# An antibody Fv against the toxin ParE

The target is the plasmid stabilization system protein ParE from Epilithonimonas, a member of a family of bacterial toxins normally held in check by a partner antitoxin. The site is mostly helical, running from Glu12 to Ile42 of the target, with a neighbouring strand at its edge.Target sequence: MEIEIVWTDRAEKGLFKTIEYLKSNWTKKEILRLEDNIHKFIERIKLQPSLYPKTIRFKHLHKGMVDENNYIVYKINPKKKQIVIINFRDGKQKSIY

Starting Fv: VH: EVKLEESGGGLVQPGGSMKLSCATSGFKFRDYNMDWVRQSPEKGLEWVAEIRDKLYRGATYYAESVKGRFTISRDDSKRRVYLQMNTLRAEDTGIYYCTGRDGFTNYFQYWGQGTLVTVSA VL: DVVMTQTPLSLPVSLGNQASISCRSSQSLLFDNGNNYLHWYLQKPGQSPKLLIYKGSNRFSGVPDRFSGSGSGTDFTLKISRVEAEDLGVYFCSQSLDWSITFGSGTKLEIK

Predicted starting complex, target first:
């Protein structure tokens, strides 16, 4: 099953912000841990795209925790065989989903 | 079929400049992080520079020995990566390999054939 | 920087025999996620390095099963169960846990 993963600009900005925070305040190990958790998250949704529940506000979007602090919001585009990563966010931020 | 082809090497005097290029094909270039790795008899294999894909907004990282002198860049539309080398020193002599790795991979999956850079007075 | 020490530097071997190459790191390469950030490359004569083994024991695509990686933490081994002529060249280990990726000095596998 070949599903393409596409990140929106908003999701890229969210991830980059987190990576730069970790780089400035922590070590490479925290970055490696986050990257491993994202990789595992992506592999899970490639196998089971609907694994995580839909968001309350946007029924075409799904939300899942990457780790204790971070979550991904994504949508499934079956026509293009794509999963689009809509946002990457710190769980401490107020939910808009 | 993955292909990486370096070019731009040659003979240059200390203090000079040179720009290396790497043409790529056979993979989705914008999803790949690209690195330059060099090899010399004296120091063996040395990582030189990294440029991340769009996910990390093309962030660049450099070995301490080249920081401030070398600049890595990429052109996703042309599927190319570049290494601008300034203020070259004799210890920069070696074969320069272009390498690629996808996603969050942190090992060098694919290597070009290399281009020789000789810095000699 | 993490120092990578390979032994032996030169390994003469008869075709068909087993070869064993050691790599030691100055710091543990085993991370909390269970992965060893240790990789093996082969540079055949006149060629660029090519990935053989990643994360301690995983063979890269197209690598024959006579190659195997083992070890954890600071001590790693690459084994070739039955050496063939195409296996000759220089083997490098590498770590990617630290900010600066570093390589061992290489082990030259050659015919006895």
């Amino acid at each position: 099953m070949e599903i393409e993963i596409v990140w929106t600009d908003r999701a890229e900005k969210g991830l980059f912000k987190t990576i730069e925070y970790l780089k400035s305040n922590w070590t490479k190990k925290e970055i490696l841990r986050l990257e491993d958790n994202i990789h595992k998250f992506i592999e899970r949704i490639k196998l089971q795209p609907s694994l995580y529940p839909k968001t309350i506000r946007f029924k075409h979007l799904h939300k899942g925790m990457v780790d204790e602090n971070n979550y991904i919001v994504y949508k499934i585009n079956p026509k293009k065989k794509q999963i689009v990563i809509i946002n990457f966010r710190d769980g401490k931020q107020k939910s808009i989903y | 079929e993955v292909k990486l082809e370096e070019s731009g090497g040659g003979l240059v005097q200390p203090g000079g400049s040179m720009k290396l290029s790497c043409a790529t094909s056979g993979f989705k270039f914008r999803d790949y992080n690209m690195d330059w790795v060099r090899q010399s008899p004296e120091k063996g294999l040395e990582w030189v520079a990294e440029i991340r894909d769009k996910l990390y907004r093309g962030a660049t990282y450099y070995a301490e020995s080249v920081k401030g002198r070398f600049t890595i860049s990429r052109d996703d539309s042309k599927r190319r990566v570049y290494l601008q080398m300034n203020t070259l020193r004799a210890e920069d002599t070696g074969i320069y390999y272009c390498t690629g790795r996808d996603g969050f991979t942190n090992y060098f999956q694919y290597w070009g054939q290399g281009t020789l850079v000789t810095v000699s007075a | 920087d993490v120092v990578m020490t390979q032994t032996p530097l030169s390994l003469p071997v008869s075709l068909g025999n087993q070869a064993s190459i050691s790599c030691r790191s100055s710091q543990s390469l085993l991370f909390d996620n269970g992965n060893n950030y240790l990789h093996w490359y082969l540079q055949k004569p006149g060629q660029s390095p090519k990935l053989l083994i990643y994360k301690g024991s995983n063979r890269f695509s197209g690598v024959p099963d006579r190659f195997s990686g083992s070890g954890s933490g600071t001590d790693f081994t690459l084994k070739i169960s039955r050496v063939e002529a195409e296996d000759l060249g220089v083997y490098f280990c590498s770590q990617s846990l630290d900010w600066s990726i570093t390589f061992g000095s290489g082990t030259k596998l050659e015919i006895k």

Residues are numbered sequentially along each chain, not by an antibody scheme. Binder residues carry the label VH or VL, and unlabelled residues belong to the target. Every structure and outcome here is a computed view of the interface, not a laboratory measurement.

At the start, CDR-H2 lies across Trp7, Glu12, Phe16 and Ile19, and CDR-H3 reaches Glu35 and Ile38. The VL loops cover the stretch around Lys28 to Arg33. Each variant is made from, and compared with, the best design so far, called the working design.

## The VL loops and the arginines of CDR-H2

The predicted verdict on VL Phe31Ile is improved binding. The phenylalanine rests against Lys29, Leu32 and Arg33, while isoleucine keeps Lys29 and Arg33 and gives up Leu32. VH Asn106 now meets Leu32, VH Phe104 reaches Trp7, and VH Tyr61 hydrogen-bonds to Lys23, although VH Arg57 loses its salt bridge to Asp9. A compact aliphatic group may suit the hydrocarbon stems of lysine and arginine while letting the other loops settle. This variant becomes the working design.

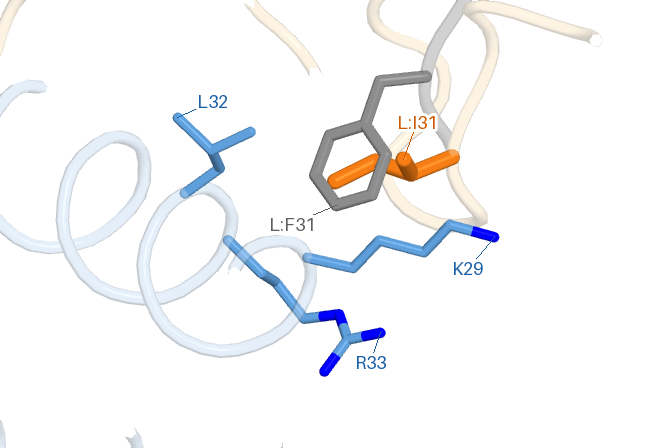
VL Phe31Ile beside Lys29, Leu32 and Arg33, with the old side chain in gray, the new one in orange and target residues in blue. Throughout, dashed lines are the polar contacts of just the one model drawn; the text counts only contacts that most of the models share.

When VH Arg57His is applied, predicted binding stays about the same. Arginine and histidine both lie against Phe16, which suggests that a flat group covering the ring matters more here than a full positive charge. The arginine stays.

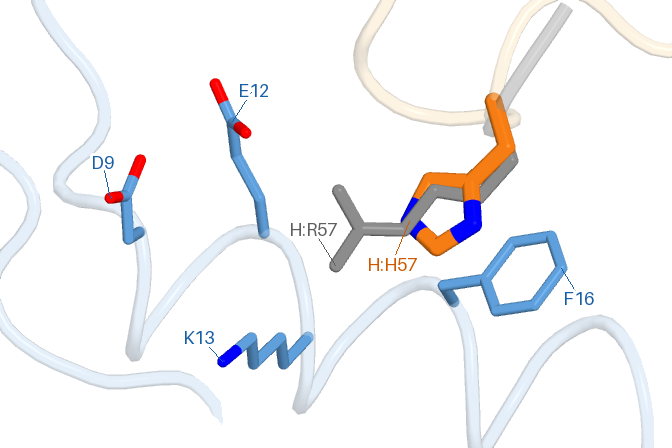
VH Arg57His with Asp9, Glu12, Lys13 and Phe16.

The computed effect of VL Ser96Leu on binding is negative. The hydrogen bond to Lys28 comes from the backbone and survives the change. VH Phe104 gains His39 and VL Leu97 gains Leu32, while VH Tyr61 stops resting on Lys23. These shifts give no clear cause, though leucine may be too bulky for this place in the loop. The change is dropped.

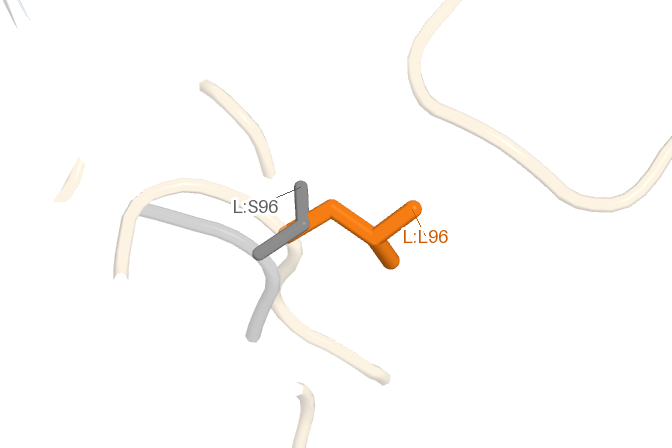
VL Ser96Leu, with no target residue near enough to be drawn.

If VH Arg52His is engineered into this binder, the target is expected to find it much the same partner. The arginine forms a salt bridge with Glu35, whereas histidine makes no lasting contact. VL Tyr37 also loses a hydrogen bond to Asp36, and VL Asp32 replaces VL Ile31 against Arg33. The salt bridge appears dispensable, perhaps because exposed charges are nearly as well satisfied by water. The working design is unchanged.

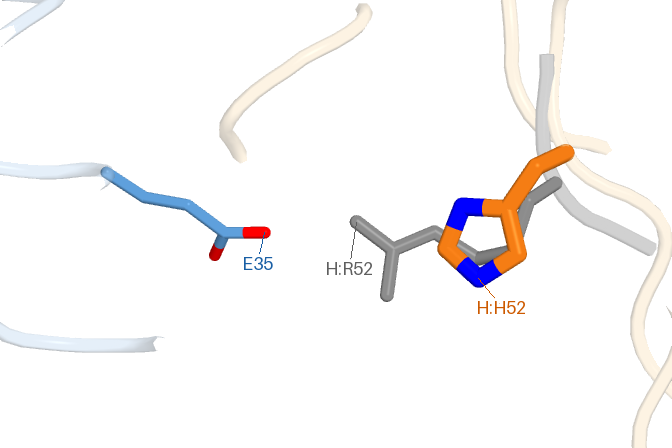
VH Arg52His with Glu35.

Modelling VL Ile31Tyr suggests poorer binding to the target. Tyrosine keeps the contacts with Lys29 and Arg33 and adds a hydrogen bond to Glu30, while VH Tyr61 slips off Lys23. Both aromatic residues tried here fare worse than isoleucine, so ring bulk probably costs more than the new bond returns. Isoleucine is retained.

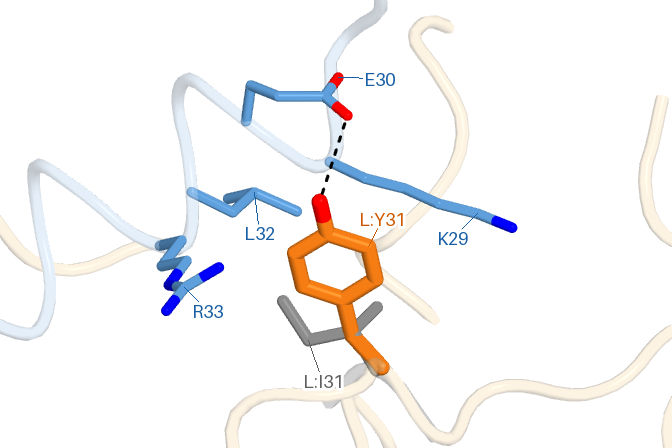
VL Ile31Tyr with Lys29, Glu30, Leu32 and Arg33.

## Around Glu12, Glu35 and Asp36

For the VH Lys54Arg variant, predicted binding persists essentially unchanged. Each residue lies along Glu12 and forms a salt bridge with it, so one long cation seems to stand in for the other. The change is not adopted.

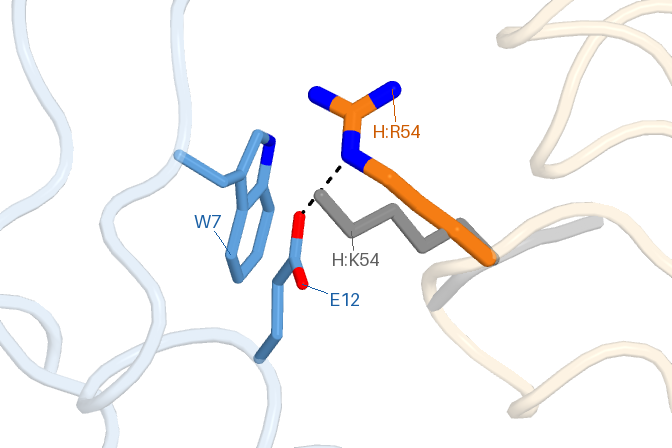
VH Lys54Arg with Trp7 and Glu12.

The modelled verdict on VL Tyr37Phe together with VL Asp98Phe is reduced binding. The ring at VL 37 still touches Leu32 and Asp36, but without its hydroxyl it cannot hydrogen-bond to Asp36. VL Phe98 keeps the backbone bond to Lys28, yet VL Ser96 loses its own, and VL Trp99 leaves Ile31 of the target. The missing hydroxyl and a disturbed CDR-L3 are both plausible causes, and the pair cannot separate them. Neither change is kept.

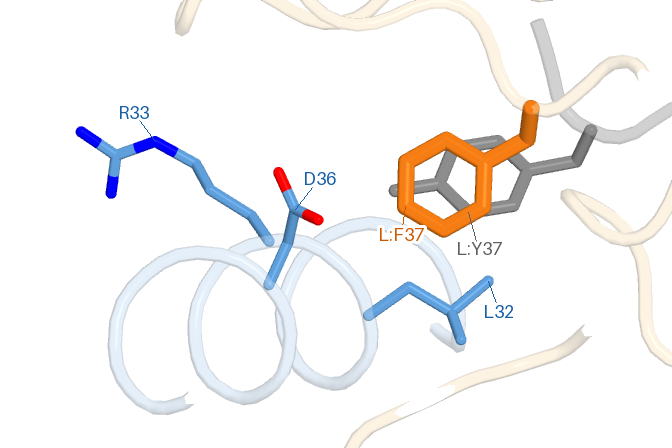
VL Tyr37Phe with Leu32, Arg33 and Asp36.

When VH Lys54Tyr is applied, the hold on the target is predicted to strengthen. Tyrosine gives up the lysine's salt bridge but still lies against Glu12, and VH Arg57 takes over the charge pairing. A broad, fairly rigid ring may cover the glutamate's side chain better than a flexible cation does. VH Tyr61 leaves Lys23 here too, so that loss alone is a poor guide to outcome. The tyrosine enters the working design.

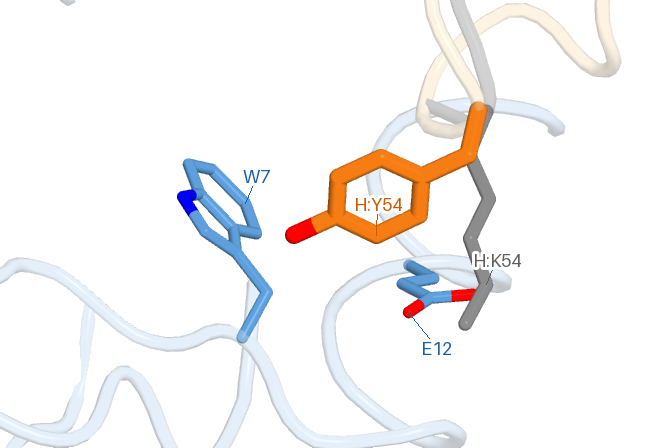
VH Lys54Tyr with Trp7 and Glu12.

The predicted effect of combining VH Tyr56Val with VH Asp102Thr is negative. VH Tyr56 leans on Ile19 and hydrogen-bonds to Glu35, whereas valine only grazes Phe16 and Ile19. At VH 102, a faint contact with His39 disappears. VH Phe104 also loses Ile42, and VL Tyr37 loses Asp36. Valine's short reach and lack of a polar group offer a likely explanation, but either change could contribute. Both are discarded.

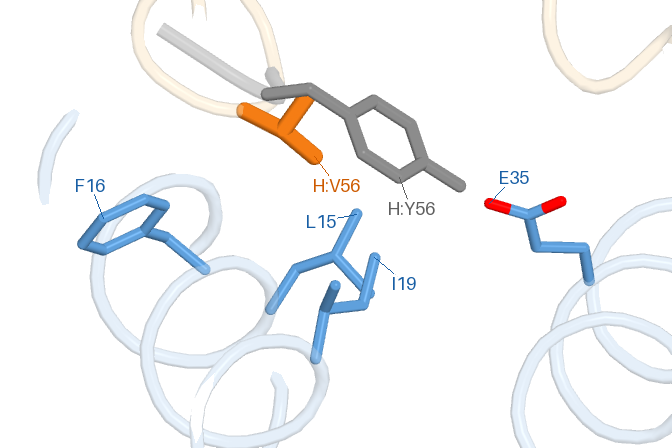
VH Tyr56Val with Leu15, Phe16, Ile19 and Glu35.

If VH Asp31Ile is introduced, the target is expected to find the Fv a looser partner. Neither residue touches the target consistently, and nothing else changes at the interface, so the contacts do not explain this result. The aspartate remains.

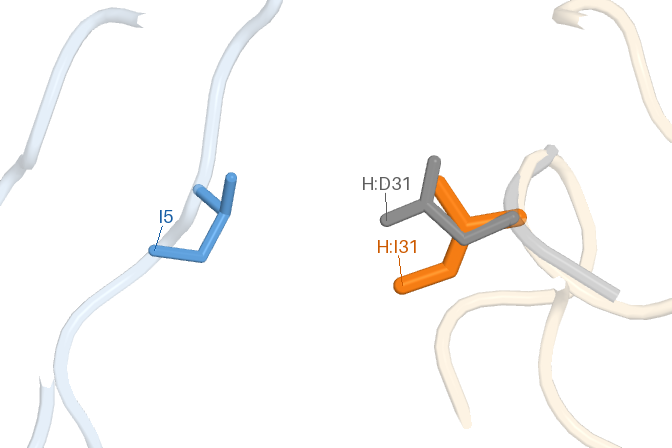
VH Asp31Ile with Ile5.

Modelling VH Tyr54Glu suggests poorer binding. The ring against Glu12 gives way to a carboxylate close to the target's own, and the salt bridge from VH Arg57 to Glu12 is lost. Repulsion between like charges is the natural reading, and it fits a position that accepts lysine and arginine and does best with neutral tyrosine. The tyrosine stays.

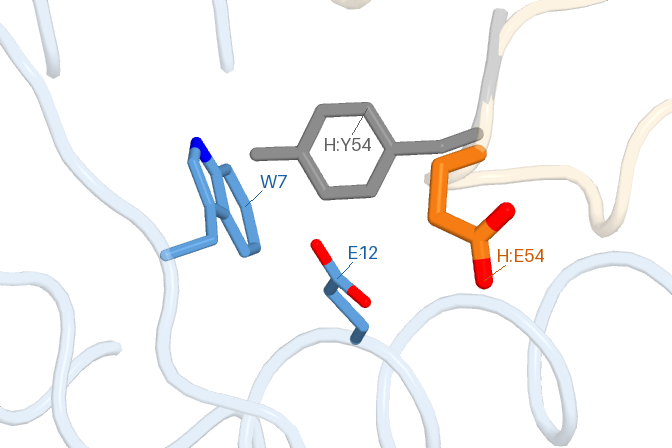
VH Tyr54Glu with Trp7 and Glu12.

## CDR-H3 and the loops on either side

For the variant carrying VH Thr105Leu and VL Ser96Thr, predicted binding improves. Threonine at VH 105 only brushes His39, while the longer leucine settles against it. VL Thr96 keeps the backbone bond to Lys28 and, unlike the leucine tried there, stays close to serine in size and polarity. The His39 contact is the visible gain, although this variant alone cannot divide the credit. Both changes pass into the working design.

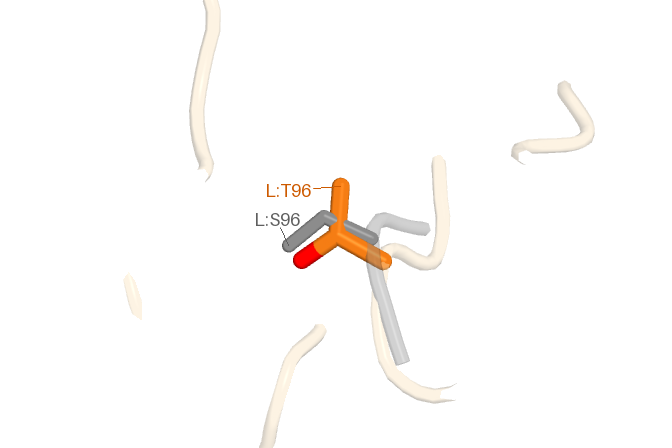
VL Ser96Thr, with no target residue within drawing range.

The predicted verdict on VH Leu55Tyr with VH Arg57Val is greatly reduced binding. VH Leu55 fits among Trp7, Glu12 and Leu15, and tyrosine keeps only Trp7. Valine at VH 57 still touches Phe16. Further away, VH Phe104 loses Ile42 and VL Tyr37 loses Asp36, and a new salt bridge from VH Arg30 to Glu12 does not make up the difference. Tyrosine may fit the leucine's niche badly enough to shift the Fv, but valine may share the blame. The pair is rejected.

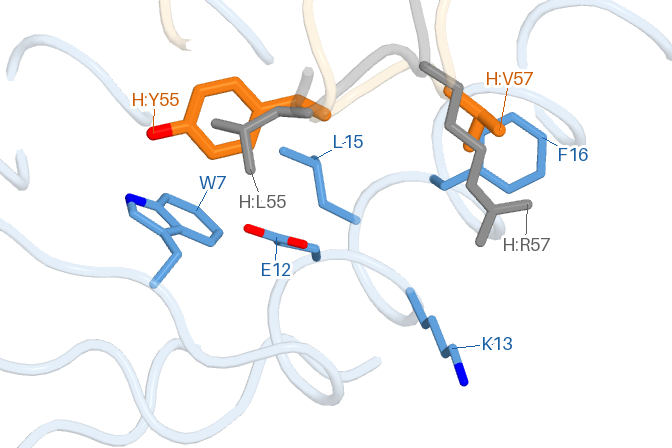
VH Leu55Tyr and VH Arg57Val with Trp7, Glu12, Lys13, Leu15 and Phe16.

When VL Ile31Tyr is applied to the present working design, binding is expected to weaken. Tyrosine keeps Lys29 and Arg33, and now both rests against Glu30 and hydrogen-bonds to it. No contact is lost, so the contacts do not account for the decline. The same result in a different background does support a preference for the compact isoleucine, which stays.

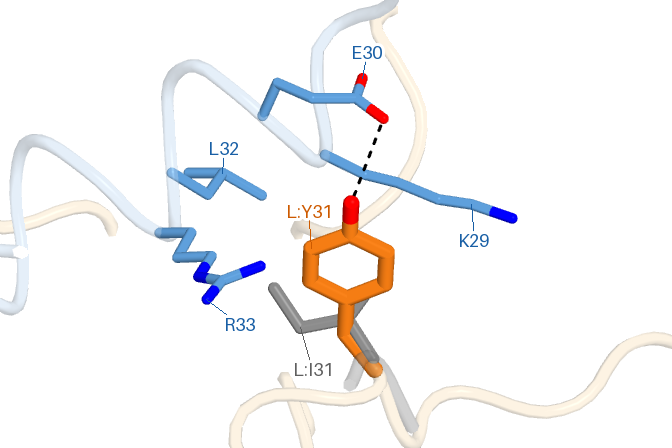
VL Ile31Tyr with Lys29, Glu30, Leu32 and Arg33.

The computed effect of VH Asn106Thr on binding is neutral. Asparagine sits against Leu32, which threonine hardly reaches. VH Tyr56 and VL Tyr37 fit less closely against Glu35 and Asp36, and VL Thr96 loses its bond to Lys28. The interface seems able to absorb these losses, but the change brings no advantage and is left out.

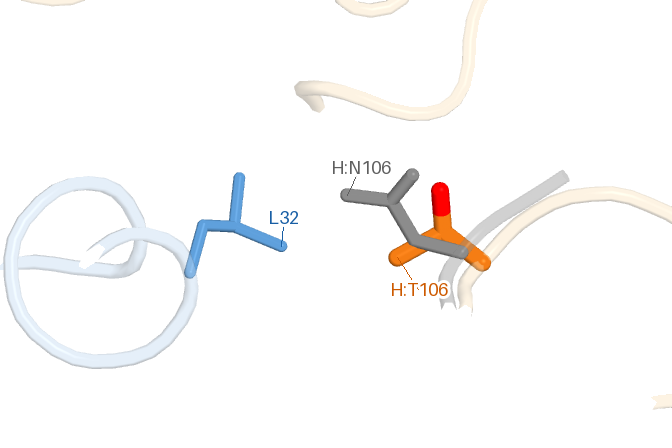
VH Asn106Thr with Leu32.

## The helix face from Phe16 to His39

If VH Tyr56His is engineered in, the target is predicted to find the Fv an equivalent partner. Histidine gives up Ile19 but still lies against Glu35 and hydrogen-bonds to it, while VH Tyr54 loses touch with Glu12. A ring that can donate a hydrogen bond to Glu35 may be what this position needs, with Ile19 secondary. Tyrosine is retained.

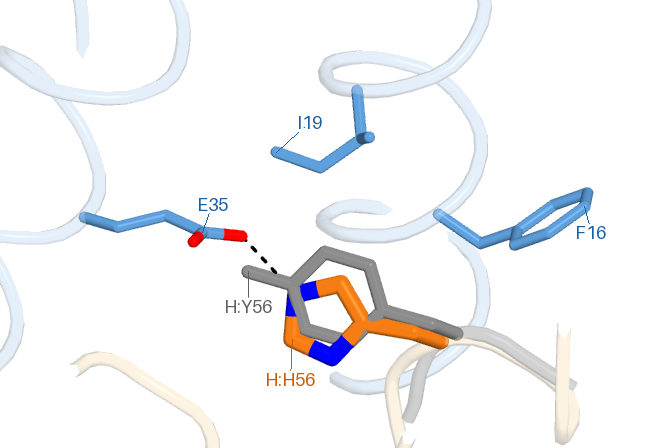
VH Tyr56His with Phe16, Ile19 and Glu35.

Modelling VH Leu105Ala suggests poorer binding. Alanine is too short to reach His39, and VH Tyr56 also rests less closely on Glu35. Made alone, this change indicates that the leucine side chain contributes, consistent with a role in the earlier paired gain. Leucine stays.

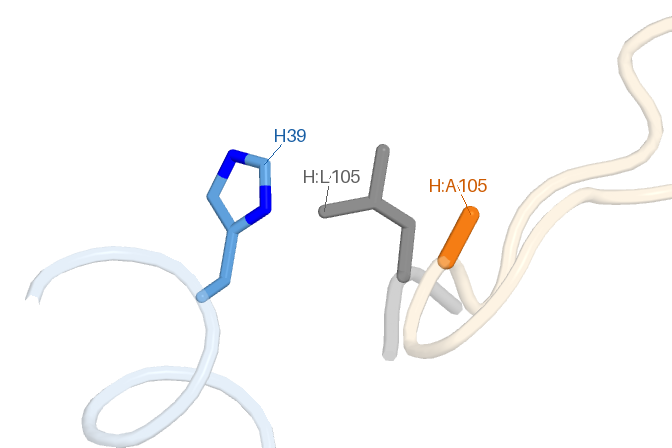
VH Leu105Ala with His39.

For the VH Tyr56Pro variant, predicted binding deteriorates sharply. Proline touches Phe16 but abandons Ile19 and Glu35. VH Arg57 loses Phe16, VH Phe104 loses Ile42, and VH Leu105 loses His39. Like valine, proline cannot hydrogen-bond to Glu35, and its constrained backbone may also reshape CDR-H2, which would explain losses reaching into CDR-H3. The change is not kept.

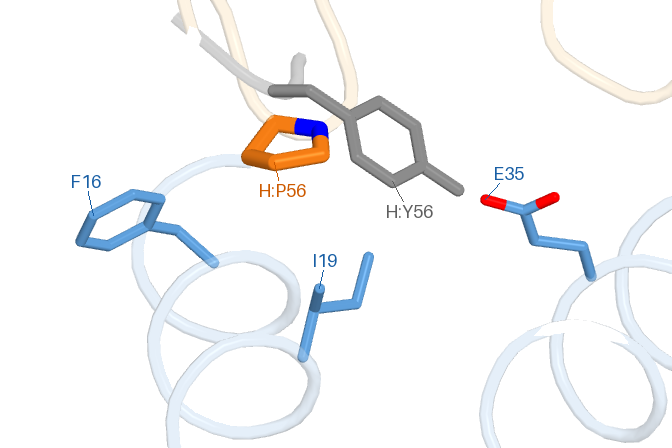
VH Tyr56Pro with Phe16, Ile19 and Glu35.

## The whole interface

The best design overall carries VH Lys54Tyr, VH Thr105Leu, VL Phe31Ile and VL Ser96Thr. It is predicted to bind far better than the starting Fv, and its interface is modelled with confidence.

Final Fv: VH: EVKLEESGGGLVQPGGSMKLSCATSGFKFRDYNMDWVRQSPEKGLEWVAEIRDYLYRGATYYAESVKGRFTISRDDSKRRVYLQMNTLRAEDTGIYYCTGRDGFLNYFQYWGQGTLVTVSA VL: DVVMTQTPLSLPVSLGNQASISCRSSQSLLIDNGNNYLHWYLQKPGQSPKLLIYKGSNRFSGVPDRFSGSGSGTDFTLKISRVEAEDLGVYFCSQTLDWSITFGSGTKLEIK

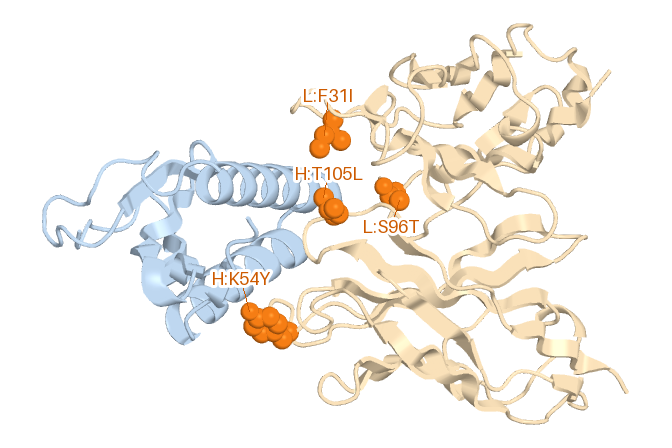
The final complex, with the target in pale blue, the Fv in pale orange and the side chains that differ from the start as orange spheres.

The predictions favor nonpolar cover for the centre of the site. VH Phe104, never itself varied, spans Trp7, Leu15, Glu35, Ile38 and Ile42. VH Leu55 fits beside Trp7 and Leu15, and VH 105 does best with a side chain long enough to reach His39, such as leucine. In CDR-H2, the favored choices are tyrosine at VH 54 against Glu12, tyrosine or histidine at VH 56 to bond with Glu35, and arginine or histidine at VH 57 over Phe16.

On the VL side, they favor isoleucine at VL 31 against Lys29 and Arg33, and a small polar residue at VL 96, where the backbone meets Lys28. In the final model VL Trp99 covers Lys28 and the target's Ile31, while VL Asn33, VL Asn35, VL Tyr37 and VL Lys55 surround Asp36 with polar partners.

The predictions disfavor an acid facing Glu12, proline at VH 56, alanine at VH 105, an aromatic ring at VL 31, leucine at VL 96 and isoleucine at VH 31. Changes that pull VH Leu55 from its niche or strip the hydroxyl from VL Tyr37 also fare badly, though they are seen only in pairs. The salt bridges from VH 52 and VH 54 can be given up without predicted loss, and an added hydrogen bond at the rim does not ensure a gain. On this surface, the predictions mostly favor side chains of well-matched size and shape.